# A nanobody on a response regulator receiver domain

The target is a response regulator receiver domain from a bacterium of the family Tepidamorphaceae. Domains of this kind act in bacterial signalling, where they typically receive a phosphate group from a partner kinase. The binder is a nanobody of 113 residues. Both chains are numbered sequentially from their first residue, so the nanobody numbers do not follow an antibody scheme.

Target sequence: MFHVVEDDAAVADALVLMLREFDHEVRSYPDAEEFLREARLAGSDTVIVDLALPGMGGGELVRFLETIADPPRVVVISGEPQGELDRHLEGLPKLPVIRKPVDVEDLRRLF

Starting nanobody: EVQLVESGGGVVQPGGSLRLSCVASRIDISDDIMAWYRQTPGNQRDWLATIFDPDLIIYADSVKGRFTVSRDNAKNTVYLQMNSLRPEDTALYYCRDISNDYWGQGTLVTVSS

Structure prediction before any mutation:
Amino acid sequence: MFHVVEDDAAVADALVLMLREFDHEVRSYPDAEEFLREARLAGSDTVIVDLALPGMGGGELVRFLETIADPPRVVVISGEPQGELDRHLEGLPKLPVIRKPVDVEDLRRLF
Amino acid sequence: EVQLVESGGGVVQPGGSLRLSCVASRIDISDDIMAWYRQTPGNQRDWLATIFDPDLIIYADSVKGRFTVSRDNAKNTVYLQMNSLRPEDTALYYCRDISNDYWGQGTLVTVSS
């Protein structure tokens, strides 16, 4: 199952539609707090996290996800310049990063 | 009704310290994901920290090293210890039960000479 944490409704909807075209189950969440409340994670799941979230940031959400007993696969999406991206990812393990705008080929590589 | 009640706000000089409390009633917050936010006039609420359990607390960069969150399950209470306070820390401070989506009413902190 895929979980999409993205506050831009147009981006979230596009990701959901593209993932469903590949026959994946997908849910979206507008911020990290709703994700933390509503998501039921399994180790086979993938979480796609936008770094630029309101409230709790995407980088902080990724740090939490790395601490759980059966961590999901984490993929970061960002529309930020490379310098800002590097700053947000400082101290995190090497993760797959997809730059916005997201296209179908970017998502296909996750399967 | 479920209530989260913040207290401990007040006026303090720069470099000072305050400890905020968030006491829950009619809900047990012992296993809940709890968080602190603050808000200045005309701005959105800023996230400060989240406590997942006694050993996992994640802080915003703006407060890391100055603020500490803790939990006392016997008192059904979450605390925010604020040290080295600065004028820019002046705000209305809220606790939130993320697990159940409850907010407190806020407690005012003013840092001024």

The nanobody sits on two helices of the target and the loops beside them. L36, M56 and F64 give the site its nonpolar character, with T67 and I68 at one end. Around them lie charged residues: E33, R37, E60 and R63.

In the starting design, CDR1 contributes I33, which rests against the target's L36. CDR2 contributes F52, L56 and I58, and CDR3 brings I98 to the target's E33 and D101 to its R37. From the framework, Y37 hydrogen-bonds to the target's E33, and W47 covers G55, M56 and E60.

Every structure and every outcome below is computed by a model; nothing has been measured, and whether any of these designs binds is unknown. Each round changes the working design, and its mutations are kept only if the prediction improves.

## CDR3 beside R37

Round 1 makes R96H/S99E/D101W. R96 sits near the target's R37, positive beside positive, while S99 only grazes that residue. D101 lies against R37 and forms a salt bridge with it. Predicted affinity falls, and the starting design stays. H96 has no steady contact and E99 still only grazes R37. W101 reaches the target's E33, E34 and R37, but the salt bridge is gone, as is a hydrogen bond from the backbone of I98 to R37. A large, mostly nonpolar ring may suit this charged corner poorly.

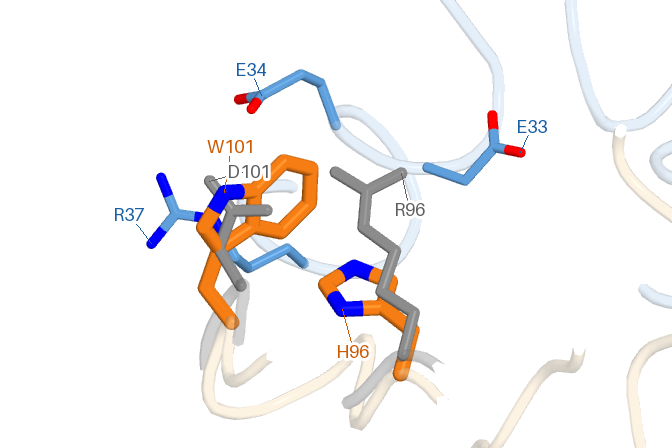
R96H and D101W near the target's E33, E34 and R37, with the old side chains in gray, the new ones in orange and the target's residues in blue. Here and below, any dashes link polar atoms that lie close in one sampled model; the text counts only contacts that most of the models share.

## CDR2 along the F64 helix

Round 2 turns to L56V/I58A. L56 lies against the target's F64 and T67, and I58 against E60, R63 and F64. Both replacements are smaller. Predicted binding is improved, so V56 and A58 join the working design. The contacts do not readily explain it: V56 makes only light contact with F64 and T67, A58 keeps E60 alone, and the I98 backbone hydrogen bond to R37 is absent. The one gain is T50 meeting the target's M56. Perhaps the original side chains were a little too large here.

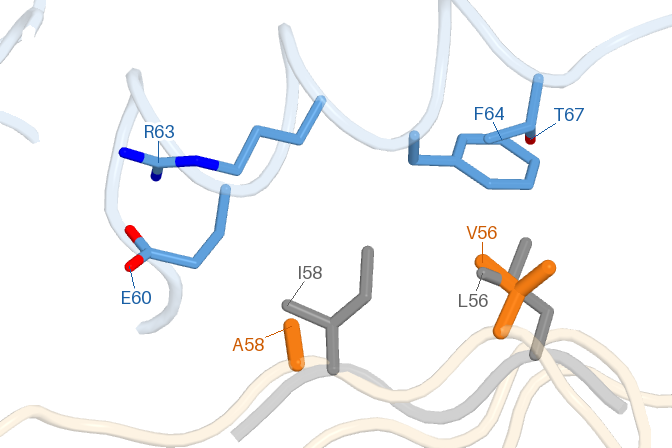
L56V and I58A beside the target's E60, R63, F64 and T67.

Round 3 combines D53N/A58V/D101N. D53 has no steady contact, A58 touches the target's E60, and D101 holds its salt bridge with R37. The predicted effect is positive, and all three mutations are carried forward. N53 still touches nothing steadily and V58 still meets E60. N101 stays against R37 without the salt bridge, so the gain comes despite a lost charge pair. Valine's extra nonpolar bulk over alanine may help, but no variant separates the three.

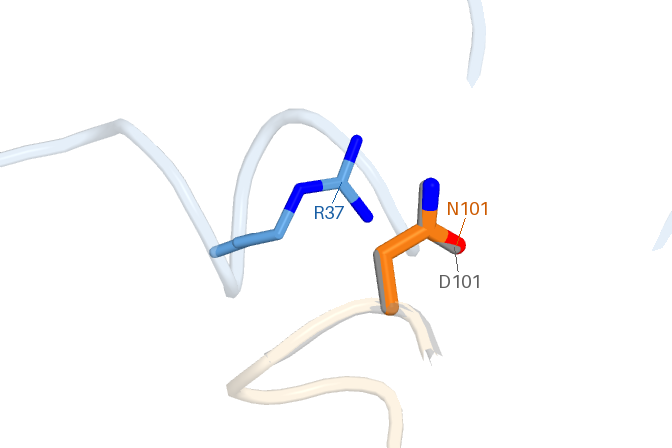
D101N beside the target's R37.

## I33 and its neighbours over L36

Round 4 tries I33P/V58M/I98V. In the working design I33 lies on the target's L36, V58 on E60 and I98 on E33. Predicted binding is far weaker, and the working design stands. The model offers no trustworthy placement for this variant, so there are no new contacts to read and no clear way to divide the loss among the three.

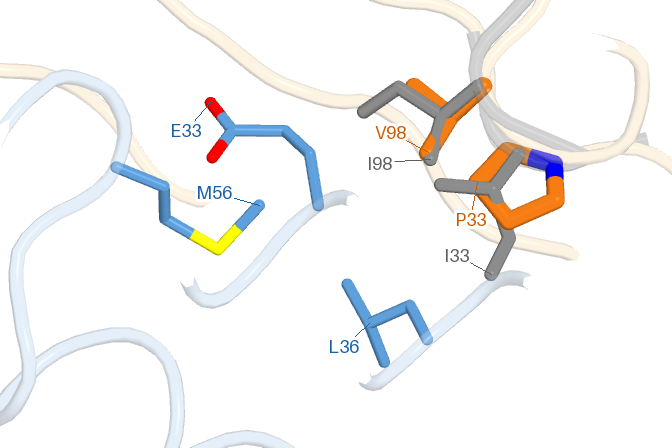
I33P and I98V, laid onto the earlier design's pose, near the target's E33, L36 and M56.

Round 5 returns to two of those positions with I33S/V58Q/N101E. I33 and V58 have the contacts just described, and N101 rests against the target's R37. Predicted affinity drops sharply, and nothing is kept. Again the pose is too uncertain to interpret. One plausible contributor is S33, a small polar side chain where isoleucine had met the nonpolar L36.

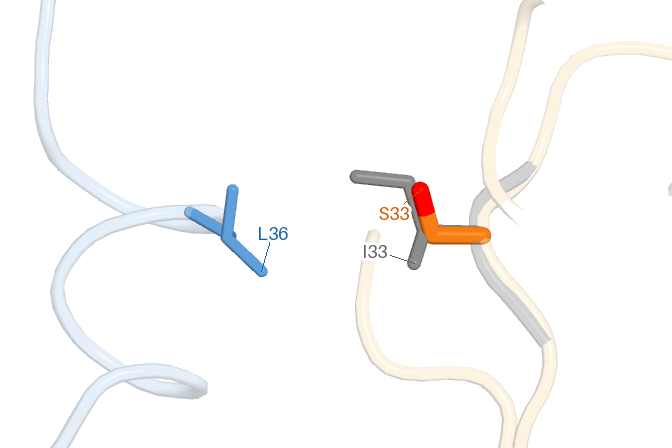
I33S, laid onto the earlier design's pose, near the target's L36.

## CDR2 between M56 and F64

Round 6 makes T50L/F52M. T50 touches the target's M56, while F52 spans L36, M56 and F64. The predicted effect is negative, and the working design is unchanged. L50 now reaches both M56 and F64, and V58 gains F64, but M52 keeps only F64. Added contact at position 50 does not bring a better prediction here; leucine may simply be too big for the spot, though F52M could equally be to blame.

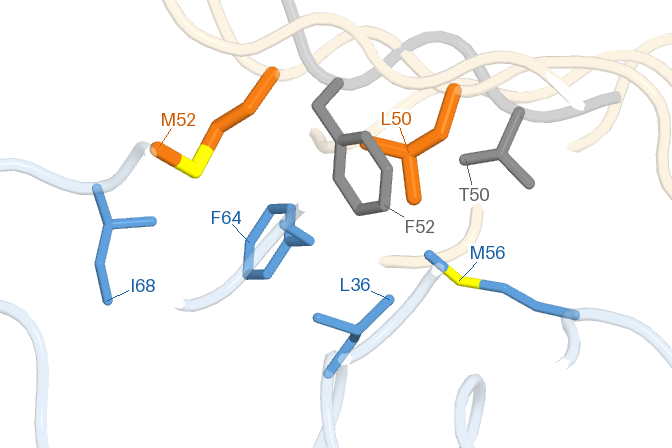
T50L and F52M among the target's L36, M56, F64 and I68.

Round 7 makes four changes, T50S/Y59R/R96K/N101D. T50 meets the target's M56, Y59 brushes E60, and N101 lies on R37. R96 now rests against E33 while still close to the like-charged R37. Predicted binding is much reduced, and none of the four is adopted. With no reliable pose, the cause stays open, especially as R96K preserves the positive charge.

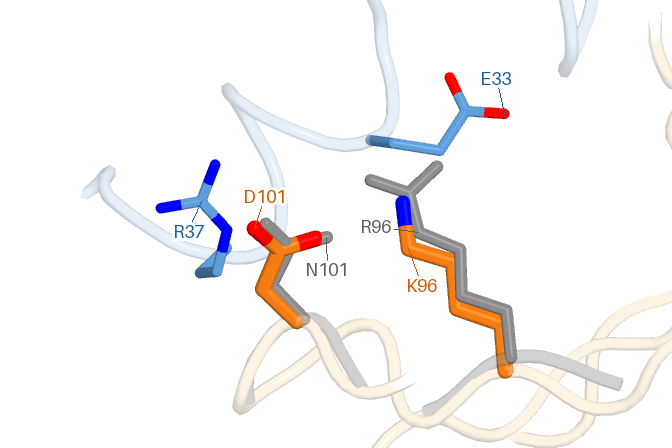
R96K and N101D near the target's E33 and R37.

Round 8 enlarges three side chains with I33Y/V56I/S99Y. I33 sits on the target's L36, V56 on T67, and S99 just reaches R37. The model predicts much weaker binding, so the working design holds. The contacts do not show why: Y33 keeps L36 and adds F64, I56 keeps T67, and Y99 touches R37 as lightly as before. Tyrosine's size and polar hydroxyl may be unwelcome at position 33, but that is only a guess.

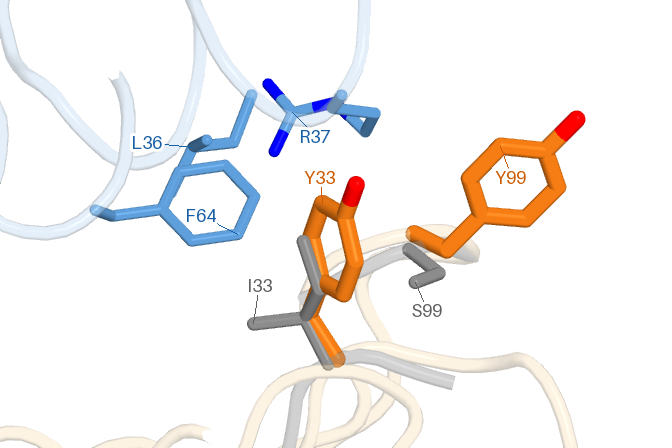
I33Y and S99Y near the target's L36, R37 and F64.

Round 9 is F52K/D55A/N100E/N101D. F52 covers the target's L36, M56 and F64, D55 has no steady contact, N100 grazes R37, and N101 lies against R37. Predicted affinity rises, and all four mutations enter the working design. K52 keeps only F64, A55 lightly touches T67, and E100 touches nothing steadily. D101 regains the salt bridge with R37. Elsewhere I33 and T50 both reach F64, and Y37 adds packing against E33. The restored pairing of opposite charges is a likely contributor, though not an isolated one.

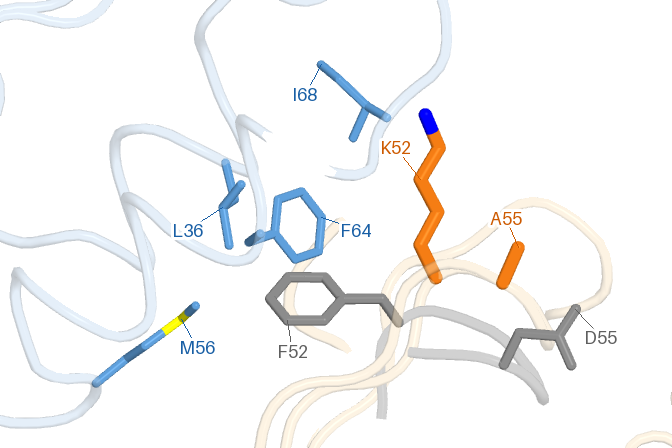
F52K and D55A near the target's L36, M56, F64 and I68.

## CDR3 between E33 and R37, CDR2 down to I68

Round 10 alters charge in CDR3 with I98D/D101R. I98 lies against the target's E33, and D101 pairs with R37. Predicted binding is far weaker, and both mutations are dropped. The pose cannot be trusted, but the chemistry suggests a reason: D98 would put a negative charge by E33, and R101 a positive one by R37, so like would face like at both places.

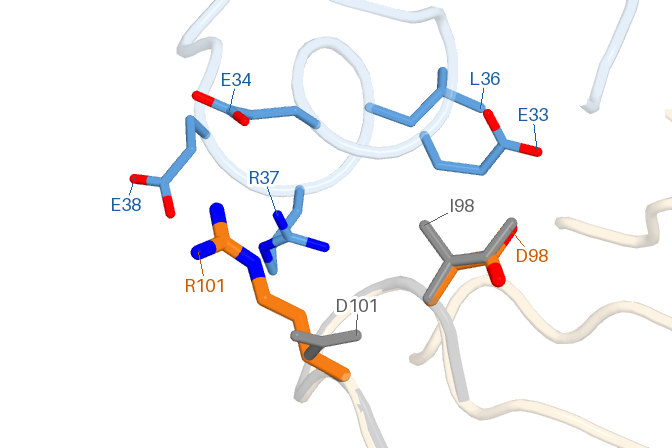
I98D and D101R, laid onto the earlier design's pose, near the target's E33, E34, L36, R37 and E38.

Round 11 tests T50I/V56I/Y59E/D101E. T50 touches the target's F64; V56 touches F64, T67 and I68; Y59 brushes E60; D101 packs against R37 and pairs with it. Predicted affinity falls steeply, leaving the working design as it was. I50 gains M56, I56 loses T67, and I33 loses F64. E101 keeps the salt bridge but not the packing, while the nanobody's D61 gains a salt bridge with R63. E59 still brushes E60, now as a second negative charge, which may be part of the cost.

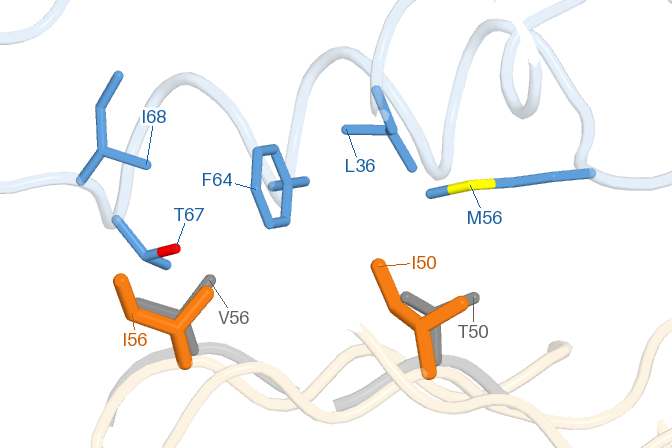
T50I and V56I among the target's L36, M56, F64, T67 and I68.

Round 12 stays in CDR2 with K52R/A55D/V58L. K52 lies on the target's F64, A55 grazes T67, and V58 touches E60, R63 and F64. The predicted effect is strongly negative, and the three are set aside. R52 keeps F64, D55 has no steady contact, and L58 loses R63. Nearby, T50 loses F64 and V56 loses I68. Leucine's larger size may disturb this snug patch.

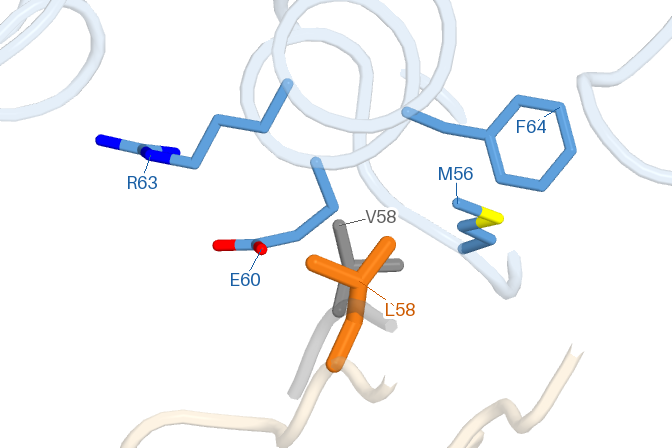
V58L near the target's M56, E60, R63 and F64.

Round 13 pairs R96N/D101E. R96 rests against the target's E33, near R37, and D101 holds R37 by packing and a salt bridge. Predicted binding is weaker, and the working design remains. E101 keeps both kinds of contact with R37, but N96 has no steady contact at all. Losing a positive side chain beside the negative E33 is the likelier cost.

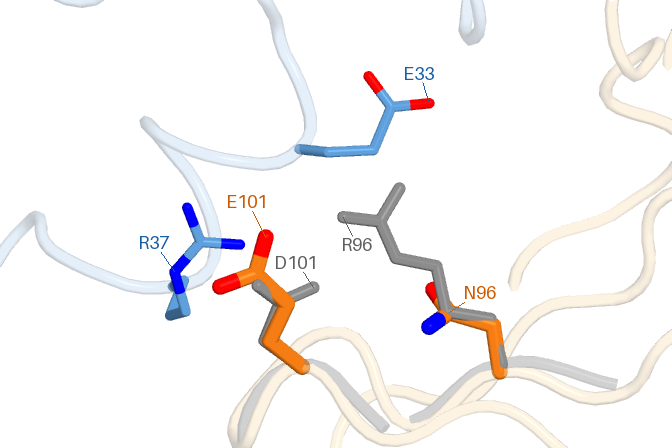
R96N and D101E near the target's E33 and R37.

Round 14 is K52L/A55G/D101P. K52 meets the target's F64, A55 grazes T67, and D101 pairs with R37. Predicted binding is greatly reduced, and nothing is carried forward. No dependable pose emerges. P101 has neither charge nor a polar group to offer R37, which may matter, but the other two changes are not ruled out.

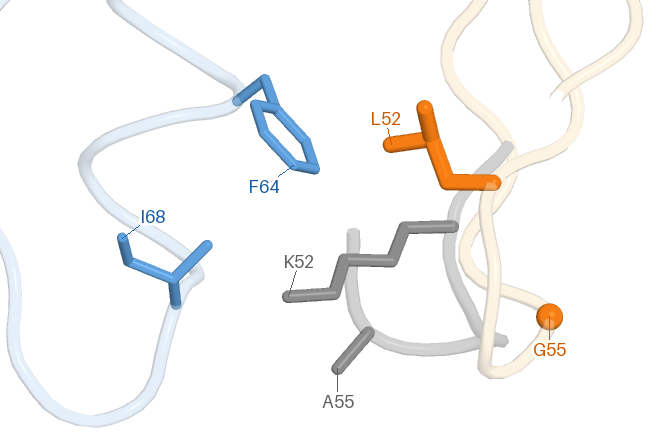
K52L and A55G near the target's F64 and I68.

Round 15 makes V58H/S99D. V58 touches the target's E60, R63 and F64, and S99 grazes R37. Predicted affinity falls by a large margin, and V58 and S99 stay. The model cannot place the variant with confidence. Histidine is larger and more polar than valine, a doubtful match for F64.

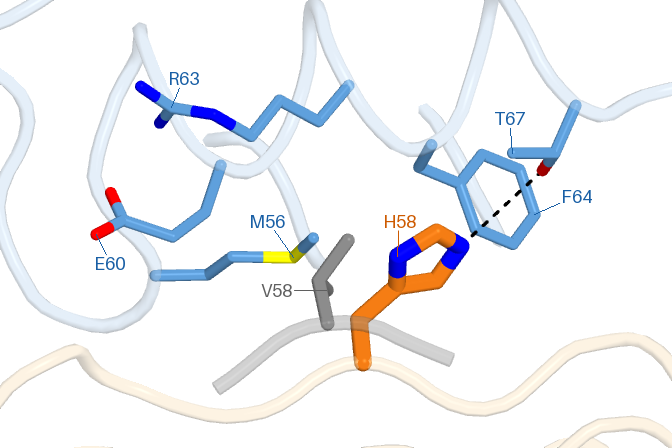
V58H near the target's M56, E60, R63, F64 and T67.

Round 16 spreads over two loops with I33V/T50I/A55I/Y59I. I33 lies on the target's L36 and F64, T50 on F64, A55 lightly on T67, and Y59 lightly on E60. Predicted binding is much weaker, and the working design is kept. Without a credible pose, four simultaneous changes leave no basis for choosing a cause.

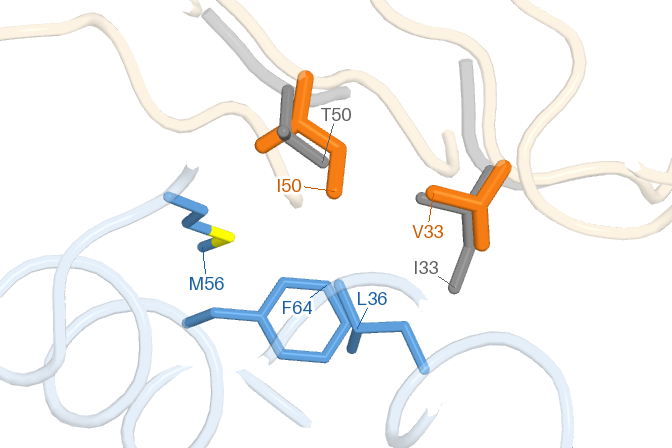
I33V and T50I near the target's L36, M56 and F64.

Round 17 tries A55D/V56T/I57K/E100N. A55 grazes the target's T67, V56 touches F64, T67 and I68, and neither I57 nor E100 has a steady contact. Predicted affinity falls, though less steeply than in the round before, and no mutation is retained. T56 gains a hydrogen bond to T67 but loses I68. D55 still grazes T67, K57 touches nothing steadily, and N100 grazes R37. A more polar residue at 56 may fit the nonpolar F64 and I68 less well.

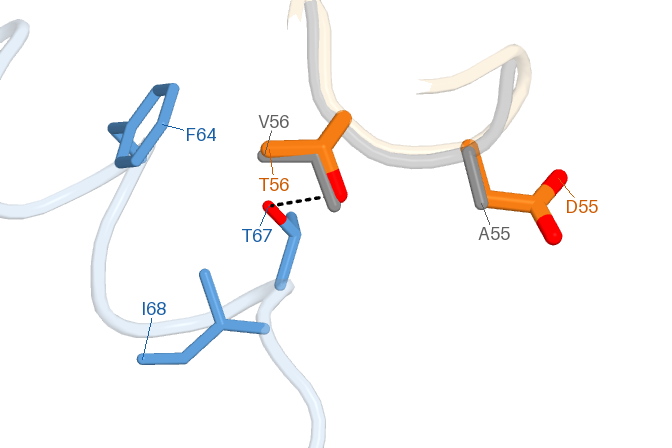
A55D and V56T near the target's F64, T67 and I68.

Round 18 combines K52V/V58L/D101N. K52 lies on the target's F64, V58 on E60, R63 and F64, and D101 pairs with R37. The model predicts a large loss of binding, and the working design stands. V52 keeps F64, while L58 gives up E60 and R63 for M56. N101 only grazes R37, and I33, Y37 and T50 each lose a contact. The missing charge pair may contribute, although N101 was acceptable in round 3 alongside other changes.

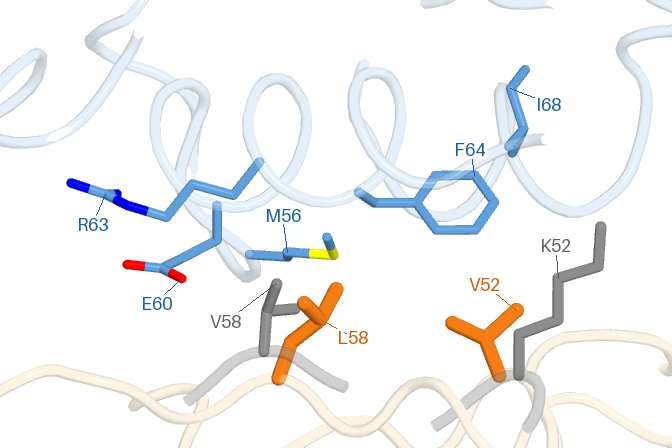
K52V and V58L near the target's M56, E60, R63, F64 and I68.

Round 19 makes I33L/V56I/I98W. I33 lies on the target's L36 and F64, V56 on F64, T67 and I68, and I98 on E33. Predicted binding is sharply reduced, so all three original residues remain. The pose is unreliable; the great bulk of W98 is one possible difficulty.

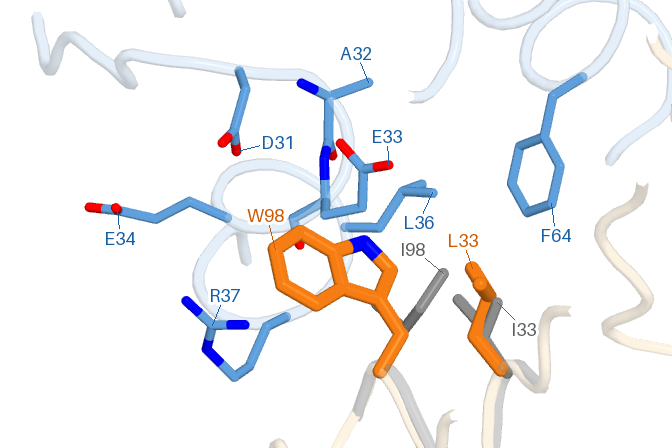
I33L and I98W, laid onto the earlier design's pose, near the target's D31, A32, E33, E34, L36, R37 and F64.

## The whole interface

The best design is the one reached in round 9. It differs from the start by F52K/D53N/D55A/L56V/I58V/N100E, with D101 back to its original residue, and its predicted binding is far stronger than the start's.

Final nanobody: EVQLVESGGGVVQPGGSLRLSCVASRIDISDDIMAWYRQTPGNQRDWLATIKNPAVIVYADSVKGRFTVSRDNAKNTVYLQMNSLRPEDTALYYCRDISEDYWGQGTLVTVSS

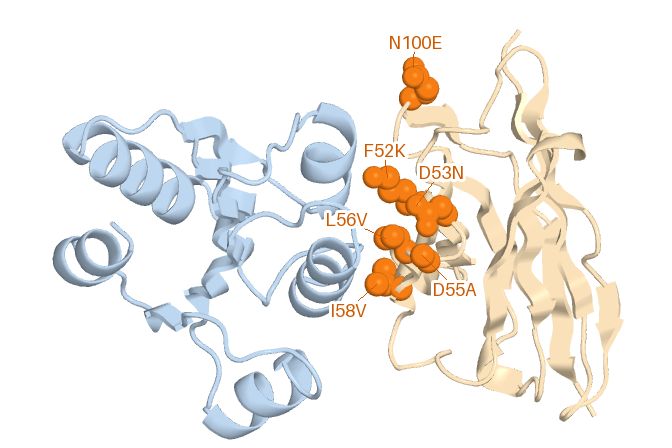
The whole final complex, with the target in pale blue, the nanobody in pale orange, and the side chains that differ from the start as orange spheres.

## What this target wants from a binder

No mutation was ever tested alone, so these lessons are what the predictions favor, not settled rules.

For the nonpolar L36 and F64, they favor isoleucine at position 33; proline, serine, tyrosine, valine and leucine all appear only in weaker predictions. Along F64, they favor modest side chains: threonine at 50, and valine at 56 and 58. Larger residues at these positions, and polar ones at 56 and 58, appear only in rounds that lose. Position 52 is less obvious. Lysine came in with a gain although it touches less than phenylalanine did, and the contacts do not explain why.

In CDR3, the target's R37 favors an acid at 101, with aspartate the best supported. Asparagine has a mixed history, and arginine risks repulsion. Beside E33, the predictions favor isoleucine at 98 and arginine at 96, and a negative charge at 98 looks unwise. Y37 and W47 in the framework also hold the interface, but were never varied.

The broader caution is that more contact did not reliably mean a better prediction. Here, a fitting size and a well-matched charge look like better guides than bulk.